Biochemist: The target is UPF0102 protein HMPREF0724_10941, from Mycobacteriales.

Target sequence: MARNLALGAMGEELAASALTAAGMRILDRNWRCRHGELDLIAVDGDTIVFVEVKTRSGLGFGSPAEAVTYAKQRRIRMLAQRWLADSDRHWPHVRFDVVAVLVDRRREPAVTHLPAVF

Starting minibinder: SIEERAASVSVKDLSPEAKEALELLAKGEEREGIRKAAASGNKDLLYAIILAFFYLNEPDDVDPEEMERRALRVLENITGSEESARRIAEAFKQ

A model of the two together, with the target as the first chain:
Amino acid sequence: MARNLALGAMGEELAASALTAAGMRILDRNWRCRHGELDLIAVDGDTIVFVEVKTRSGLGFGSPAEAVTYAKQRRIRMLAQRWLADSDRHWPHVRFDVVAVLVDRRREPAVTHLPAVF
Amino acid sequence: SIEERAASVSVKDLSPEAKEALELLAKGEEREGIRKAAASGNKDLLYAIILAFFYLNEPDDVDPEEMERRALRVLENITGSEESARRIAEAFKQ
Repeated sequence: MARNLALGAMGEELAASALTAAGMRILDRNWRCRHGELDLIAVDGDTIVFVEVKTRSGLGFGSPAEAVTYAKQRRIRMLAQRWLADSDRHWPHVRFDVVAVLVDRRREPAVTHLPAVF
Repeated sequence: SIEERAASVSVKDLSPEAKEALELLAKGEEREGIRKAAASGNKDLLYAIILAFFYLNEPDDVDPEEMERRALRVLENITGSEESARRIAEAFKQ
């Protein structure tokens, strides 16, 4: 749906900007294969980082830091292995981060980076 | 405020990349348009796009006609075109 795609794109670009400001470099966005999609893939020194972006709108409910379910974690790990297998480069360290983005018309978007959450 | 930042955008001062982003949005290519707006480095433009989106998609629409009027004012200000503003607003409402 166009509405969900726009919100997701806003969240991903706000997350990418925050990660870049923290000194990371974005390698891929919305990497796809037959089995799913990875939101952001970044480099932090010699660590390859797979970033799940969670975007929420409004003054809602639920924590921006709400945990990624075990099923989602397993899927992300499987997709990360596929991305790594396609890479020409060896990454000695792998990390899985979450970026929580709250978008609200009343204030500037809030971005929270949660490193190494799984 | 976000409204003040959005109002500060001048269509005459937008880079070619920023103008292309708005063209993509008007065509309904929202992911590509938003990404290009972010890549342009014009944060006020990006926030204007976000503000218009939320005016049109506020979960608790107390006055949807007023929210649409506000969104259209923001979009017309950044595009310089009533027609482009309407096309972007229609795309965002889907």

Structural biologist: Every structure and binding effect here is computed rather than measured.

Biochemist: The first round is E30I, in helix 3 of the binder, where the glutamate rests against the target's A6. Should it bind worse than the starting design?

Structural biologist: No, it is predicted to bind better, and it is kept. Isoleucine also rests on A6, and a nonpolar side chain probably suits that alanine better than a charged one.

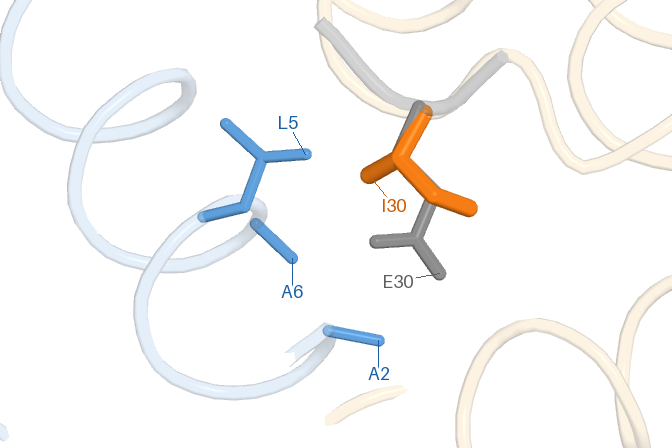
E30I, with the old side chain gray, the new one orange, and target residues A2, L5 and A6 blue. Only one of the repeated predictions is pictured each time, with dashes for its possible hydrogen bonds; a bond that most other predictions lack is treated as absent in the text.

Biochemist: In the same helix, the binder's I34 nestles against the target's A6, A9 and M10. Which way does binding move with I34R?

Structural biologist: Sharply downward in the prediction, so I34 stays. No reliable bound arrangement emerges, probably because a long, charged arginine fits this nonpolar patch poorly.

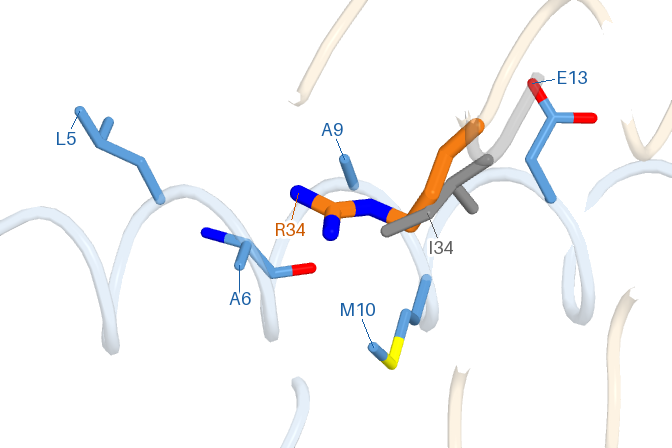
I34R beside target residues L5, A6, A9, M10 and E13.

Biochemist: N57, in binder helix 4, touches the target's R3 and makes a backbone hydrogen bond with it. What would you expect N57Y to do to binding?

Structural biologist: Probably nothing; it is modelled about level with the best design so far and is not kept. Tyrosine still touches R3 without the hydrogen bond, while the binder's F54 gains contact with target L7 and D104, perhaps compensating.

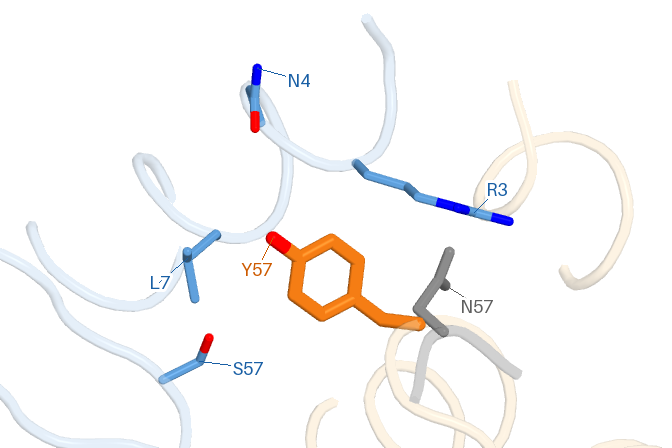
N57Y with target residues R3, N4, L7 and S57.

Biochemist: R5, in binder helix 1, forms a salt bridge with the target's E108. Does R5N weaken binding?

Structural biologist: No, predicted binding looks unaffected, and R5 stays. Asparagine only grazes E108, which suggests that this bridge contributes little.

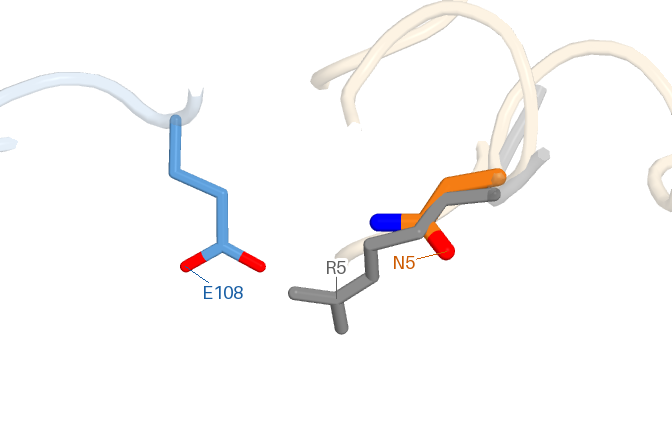
R5N near target residue E108.

Biochemist: Back to the binder's I34, against target A6, A9 and M10. Does I34Y push affinity up or down?

Structural biologist: Far down, by the prediction, so it is dropped. The variant cannot be placed with confidence. Since arginine fares similarly, this spot seems to need a compact nonpolar side chain.

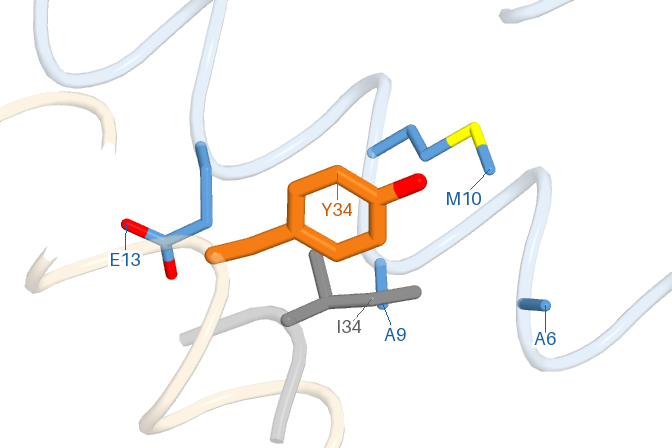
I34Y beside target residues A6, A9, M10 and E13.

Biochemist: R35, in binder helix 3, forms a salt bridge with target E13 and a hydrogen bond with target N30, though it lies near the target's positive R29. Should I prioritize R35D?

Structural biologist: No, leave it out; computed binding falls steeply. There is no dependable model of the new contacts, but aspartate would presumably repel E13, outweighing any attraction to R29.

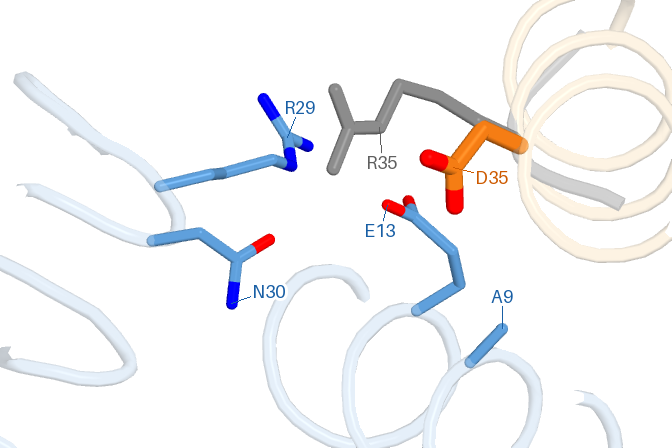
R35D laid onto the earlier design's pose, with target residues A9, E13, R29 and N30.

Biochemist: A91, in binder helix 6, just brushes the target's A2. Should A91I bind worse than the best design so far?

Structural biologist: No, it is expected to bind better, so it joins E30I. Isoleucine still only brushes A2. Elsewhere, binder I30 gains contact with A2 and binder L51 loses contact with target R105. The contacts don't clearly explain the gain.

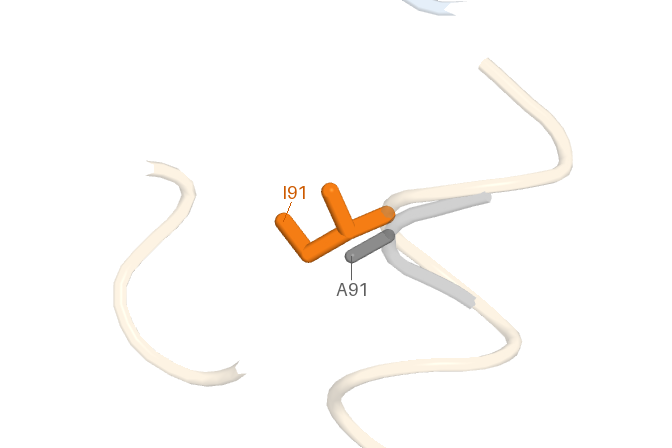
A91I, with no target residue close enough to be drawn.

Biochemist: F54, in binder helix 4, lies against the target's S57, L59, V103 and R105. Which way does binding go with F54Y?

Structural biologist: Nowhere; the prediction stays about flat, and the tyrosine is not adopted. It lies against target D104 and R105, while binder F53 picks up target L7 and binder F92 picks up target A6. This looks like an even trade.

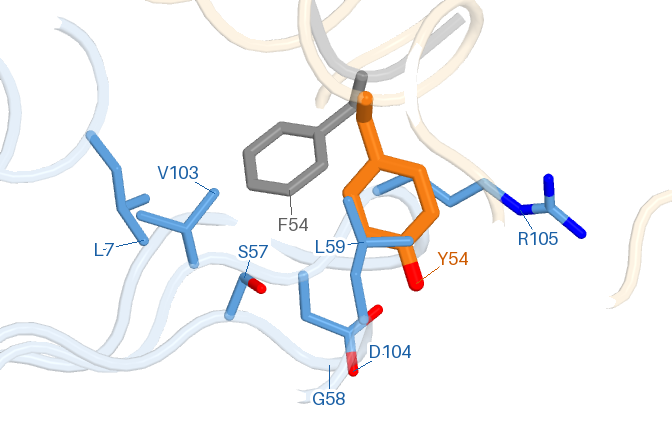
F54Y among target residues L7, S57, L59, V103, D104 and R105.

Biochemist: Q94, at the binder's tail, lightly touches the target's M1, A2 and R3. What should Q94W do to binding, if anything?

Structural biologist: Probably weaken it, according to the model, so Q94 stays. Tryptophan merely skims R3, and binder E58 loses contact with target L59. The large ring may find nowhere to bury itself.

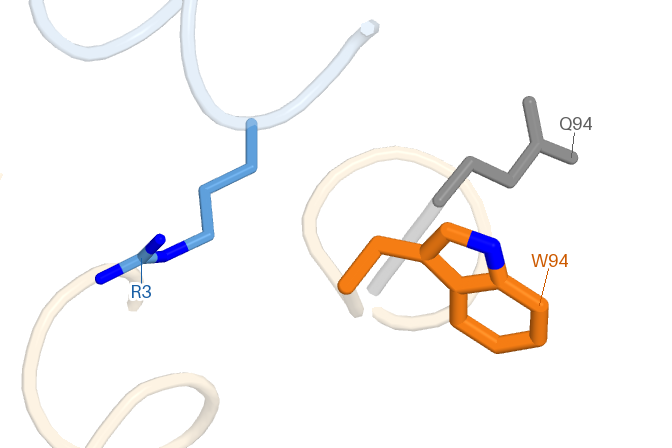
Q94W near target residue R3, with the old binder laid onto the new pose.

Biochemist: R31, in binder helix 3, leans on the target's N30. Does R31L weaken binding?

Structural biologist: Yes, greatly in the prediction, and it is discarded. No trustworthy pose emerges. In the starting design, R31 also forms a salt bridge with target E12, so leucine may be removing a useful charge.

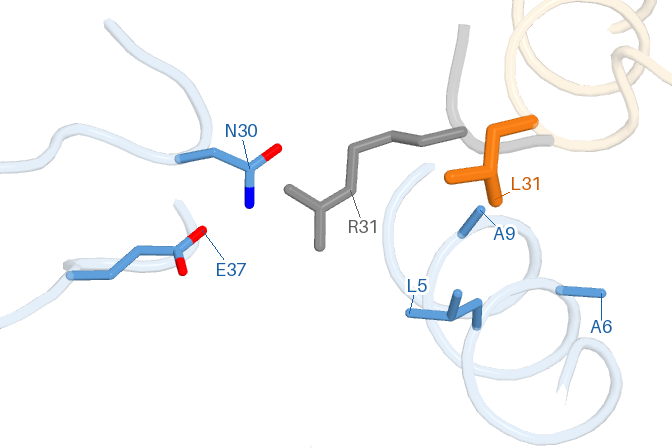
R31L with target residues L5, A6, A9, N30 and E37.

Biochemist: R31N puts a polar side chain at that same position beside target N30. Does affinity go up or down?

Structural biologist: Predicted affinity goes far down, again without a convincing pose, so R31 stays. Polarity alone seems insufficient; the position probably needs arginine's reach, its charge or both.

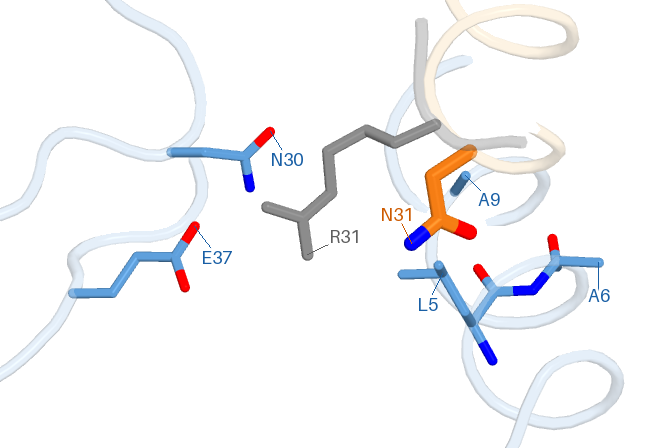
R31N laid onto the earlier design's pose, with target residues L5, A6, A9, N30 and E37.

Biochemist: I2, in binder helix 1, touches the target's R105. Should I prioritize I2Y?

Structural biologist: Yes, computed binding rises, and it is carried forward with E30I and A91I. Tyrosine spreads over R105, R107, E108 and P109, and its broad ring probably covers this target loop better. Binder E3 also gains a salt bridge with R105, and binder L46 meets target L14.

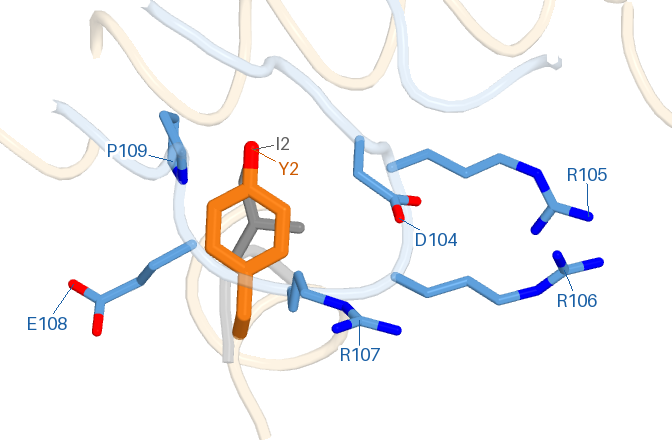
I2Y beside target residues D104 through P109.

Biochemist: E58, in a binder loop, lies along the target's R105 and forms a salt bridge with it. Should E58D bind worse than the best design so far?

Structural biologist: No, it is predicted to bind about the same, so E58 stays. The shorter aspartate keeps the bridge, which may be what matters. Binder E3 loses its own bridge to R105, while binder K43 and Y47 gain polar contacts with target E108.

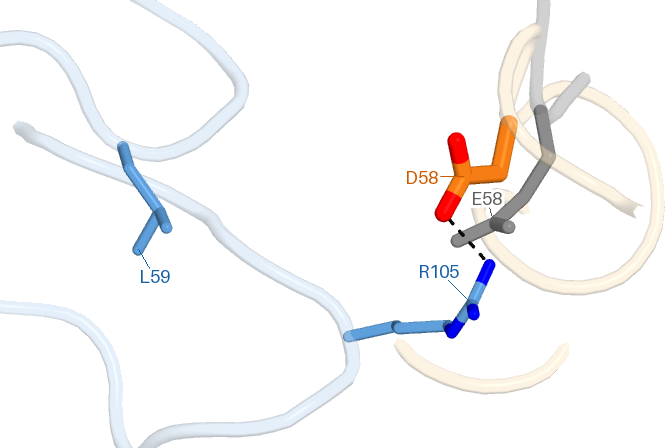
E58D with target residues L59 and R105.

Biochemist: L46, in binder helix 4, touches the target's L14. Which direction does binding take with L46M?

Structural biologist: Neither; modelled binding holds roughly steady, and leucine remains. Methionine makes no consistent target contact, and the bridge from binder E3 to target R105 disappears, so neither interaction seems essential.

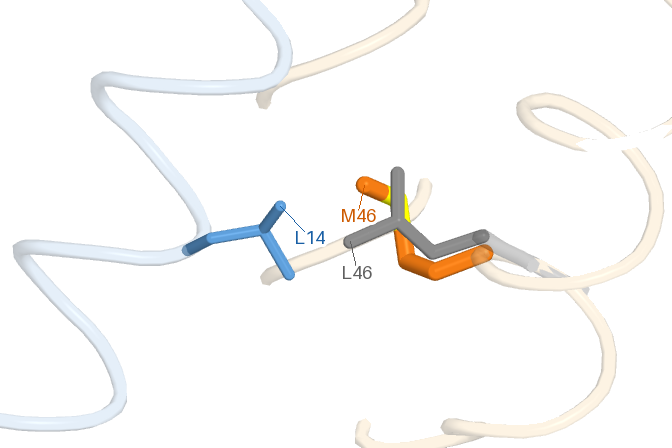
L46M near target residue L14.

Biochemist: The binder's Y2 covers target R105, R107, E108 and P109. What would you expect from Y2D?

Structural biologist: Much weaker predicted binding, so Y2 stays. Aspartate gives up that packing and sits near the negative E108. Binder R5 loses its bridge to E108, and binder L46 loses target L14. Lost surface and charge repulsion probably both contribute.

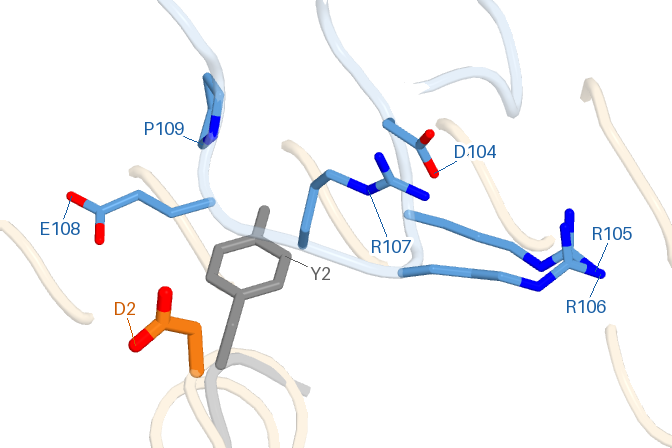
Y2D beside target residues D104 through P109.

Biochemist: Returning to binder L46 and its contact with target L14, does L46F weaken binding?

Structural biologist: No, computed binding looks unaffected, and the substitution is not kept. Phenylalanine reaches target M10 and E13 as well as L14, and binder F54 gains target D104, but binder Y2 loses target P109. Extra contact here apparently brings no net benefit.

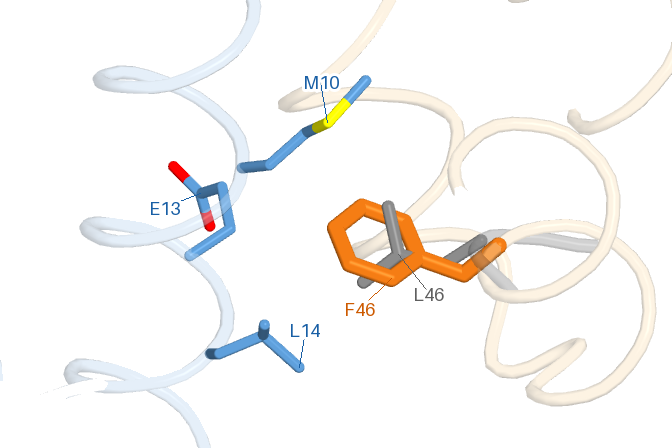
L46F with target residues M10, E13 and L14.

Biochemist: Y47, in binder helix 4, rests on the target's E108 and P109. Does Y47H push affinity up or down?

Structural biologist: Neither, it seems from the prediction, so Y47 remains. Histidine makes only glancing contact with target L14 and E108, suggesting that the tyrosine's packing is dispensable.

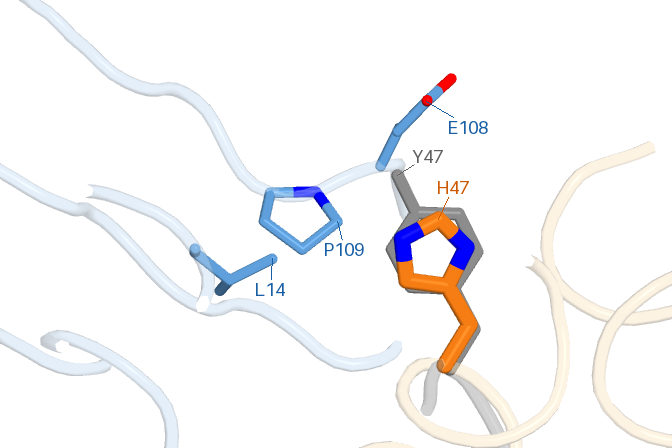
Y47H with target residues L14, E108 and P109.

Biochemist: The binder's F54 still lies against target S57, L59, V103 and R105. Should I prioritize F54N?

Structural biologist: Yes, predicted binding rises, and it is kept. Asparagine contacts target V103, D104 and R105, and a smaller polar group may suit the edge of that charged loop. Binder Y47 gains a hydrogen bond to target E108. Binder R31 also trades its bridge to target E12 and hydrogen bond to target N30 for a bridge to target E37 and contact with target L5, so the cause may not be purely local.

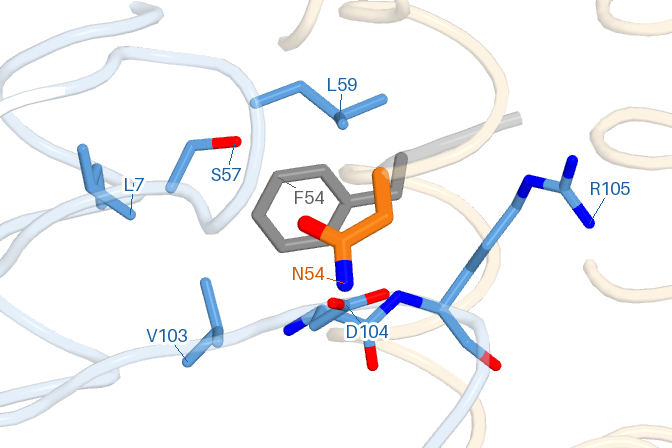
F54N among target residues L7, S57, L59, V103, D104 and R105.

Biochemist: Which design comes out best overall?

Structural biologist: E30I/A91I/I2Y/F54N, which is predicted to bind far better than the start and has a confidently modelled interface.

Its sequence: SYEERAASVSVKDLSPEAKEALELLAKGEIREGIRKAAASGNKDLLYAIILAFNYLNEPDDVDPEEMERRALRVLENITGSEESARRIAEIFKQ

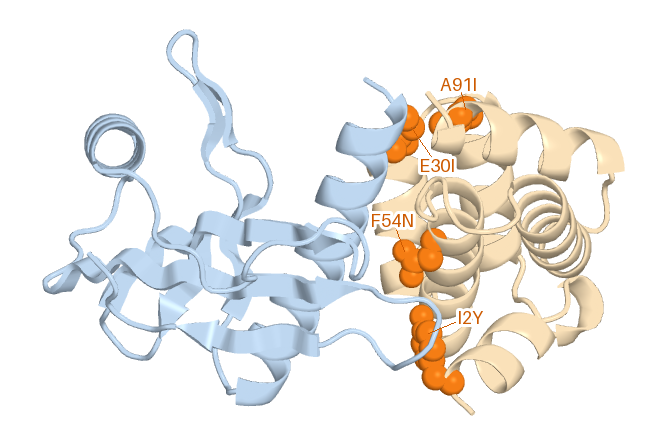
The whole final complex, with the target pale blue, the binder pale orange and the side chains that differ from the start as orange spheres.

Biochemist: So what does this target want from a binder?

Structural biologist: The predictions favor a nonpolar face against the target's first helix, around A6, A9 and M10. Isoleucine suits binder positions 30 and 34, with I50 and F53 alongside, though those are untested. Next to that face, they favor arginine at binder positions 31 and 35, within reach of the target's glutamates.

For the target loop from D104 to P109, they favor tyrosine at binder position 2 and asparagine over either aromatic tried at 54, while either acidic side chain at 58 pairs with target R105. Isoleucine is also favored at binder position 91, for unclear reasons. Binder positions 5, 46, 47 and 57 tolerate the substitutions tried without gaining from them.

In the binder, the predictions argue against tryptophan at 94, and much more strongly against a bulky or charged residue at 34, a shorter neutral one at 31, and an acidic one at 2 or 35, where it would face the target's E108 or E13.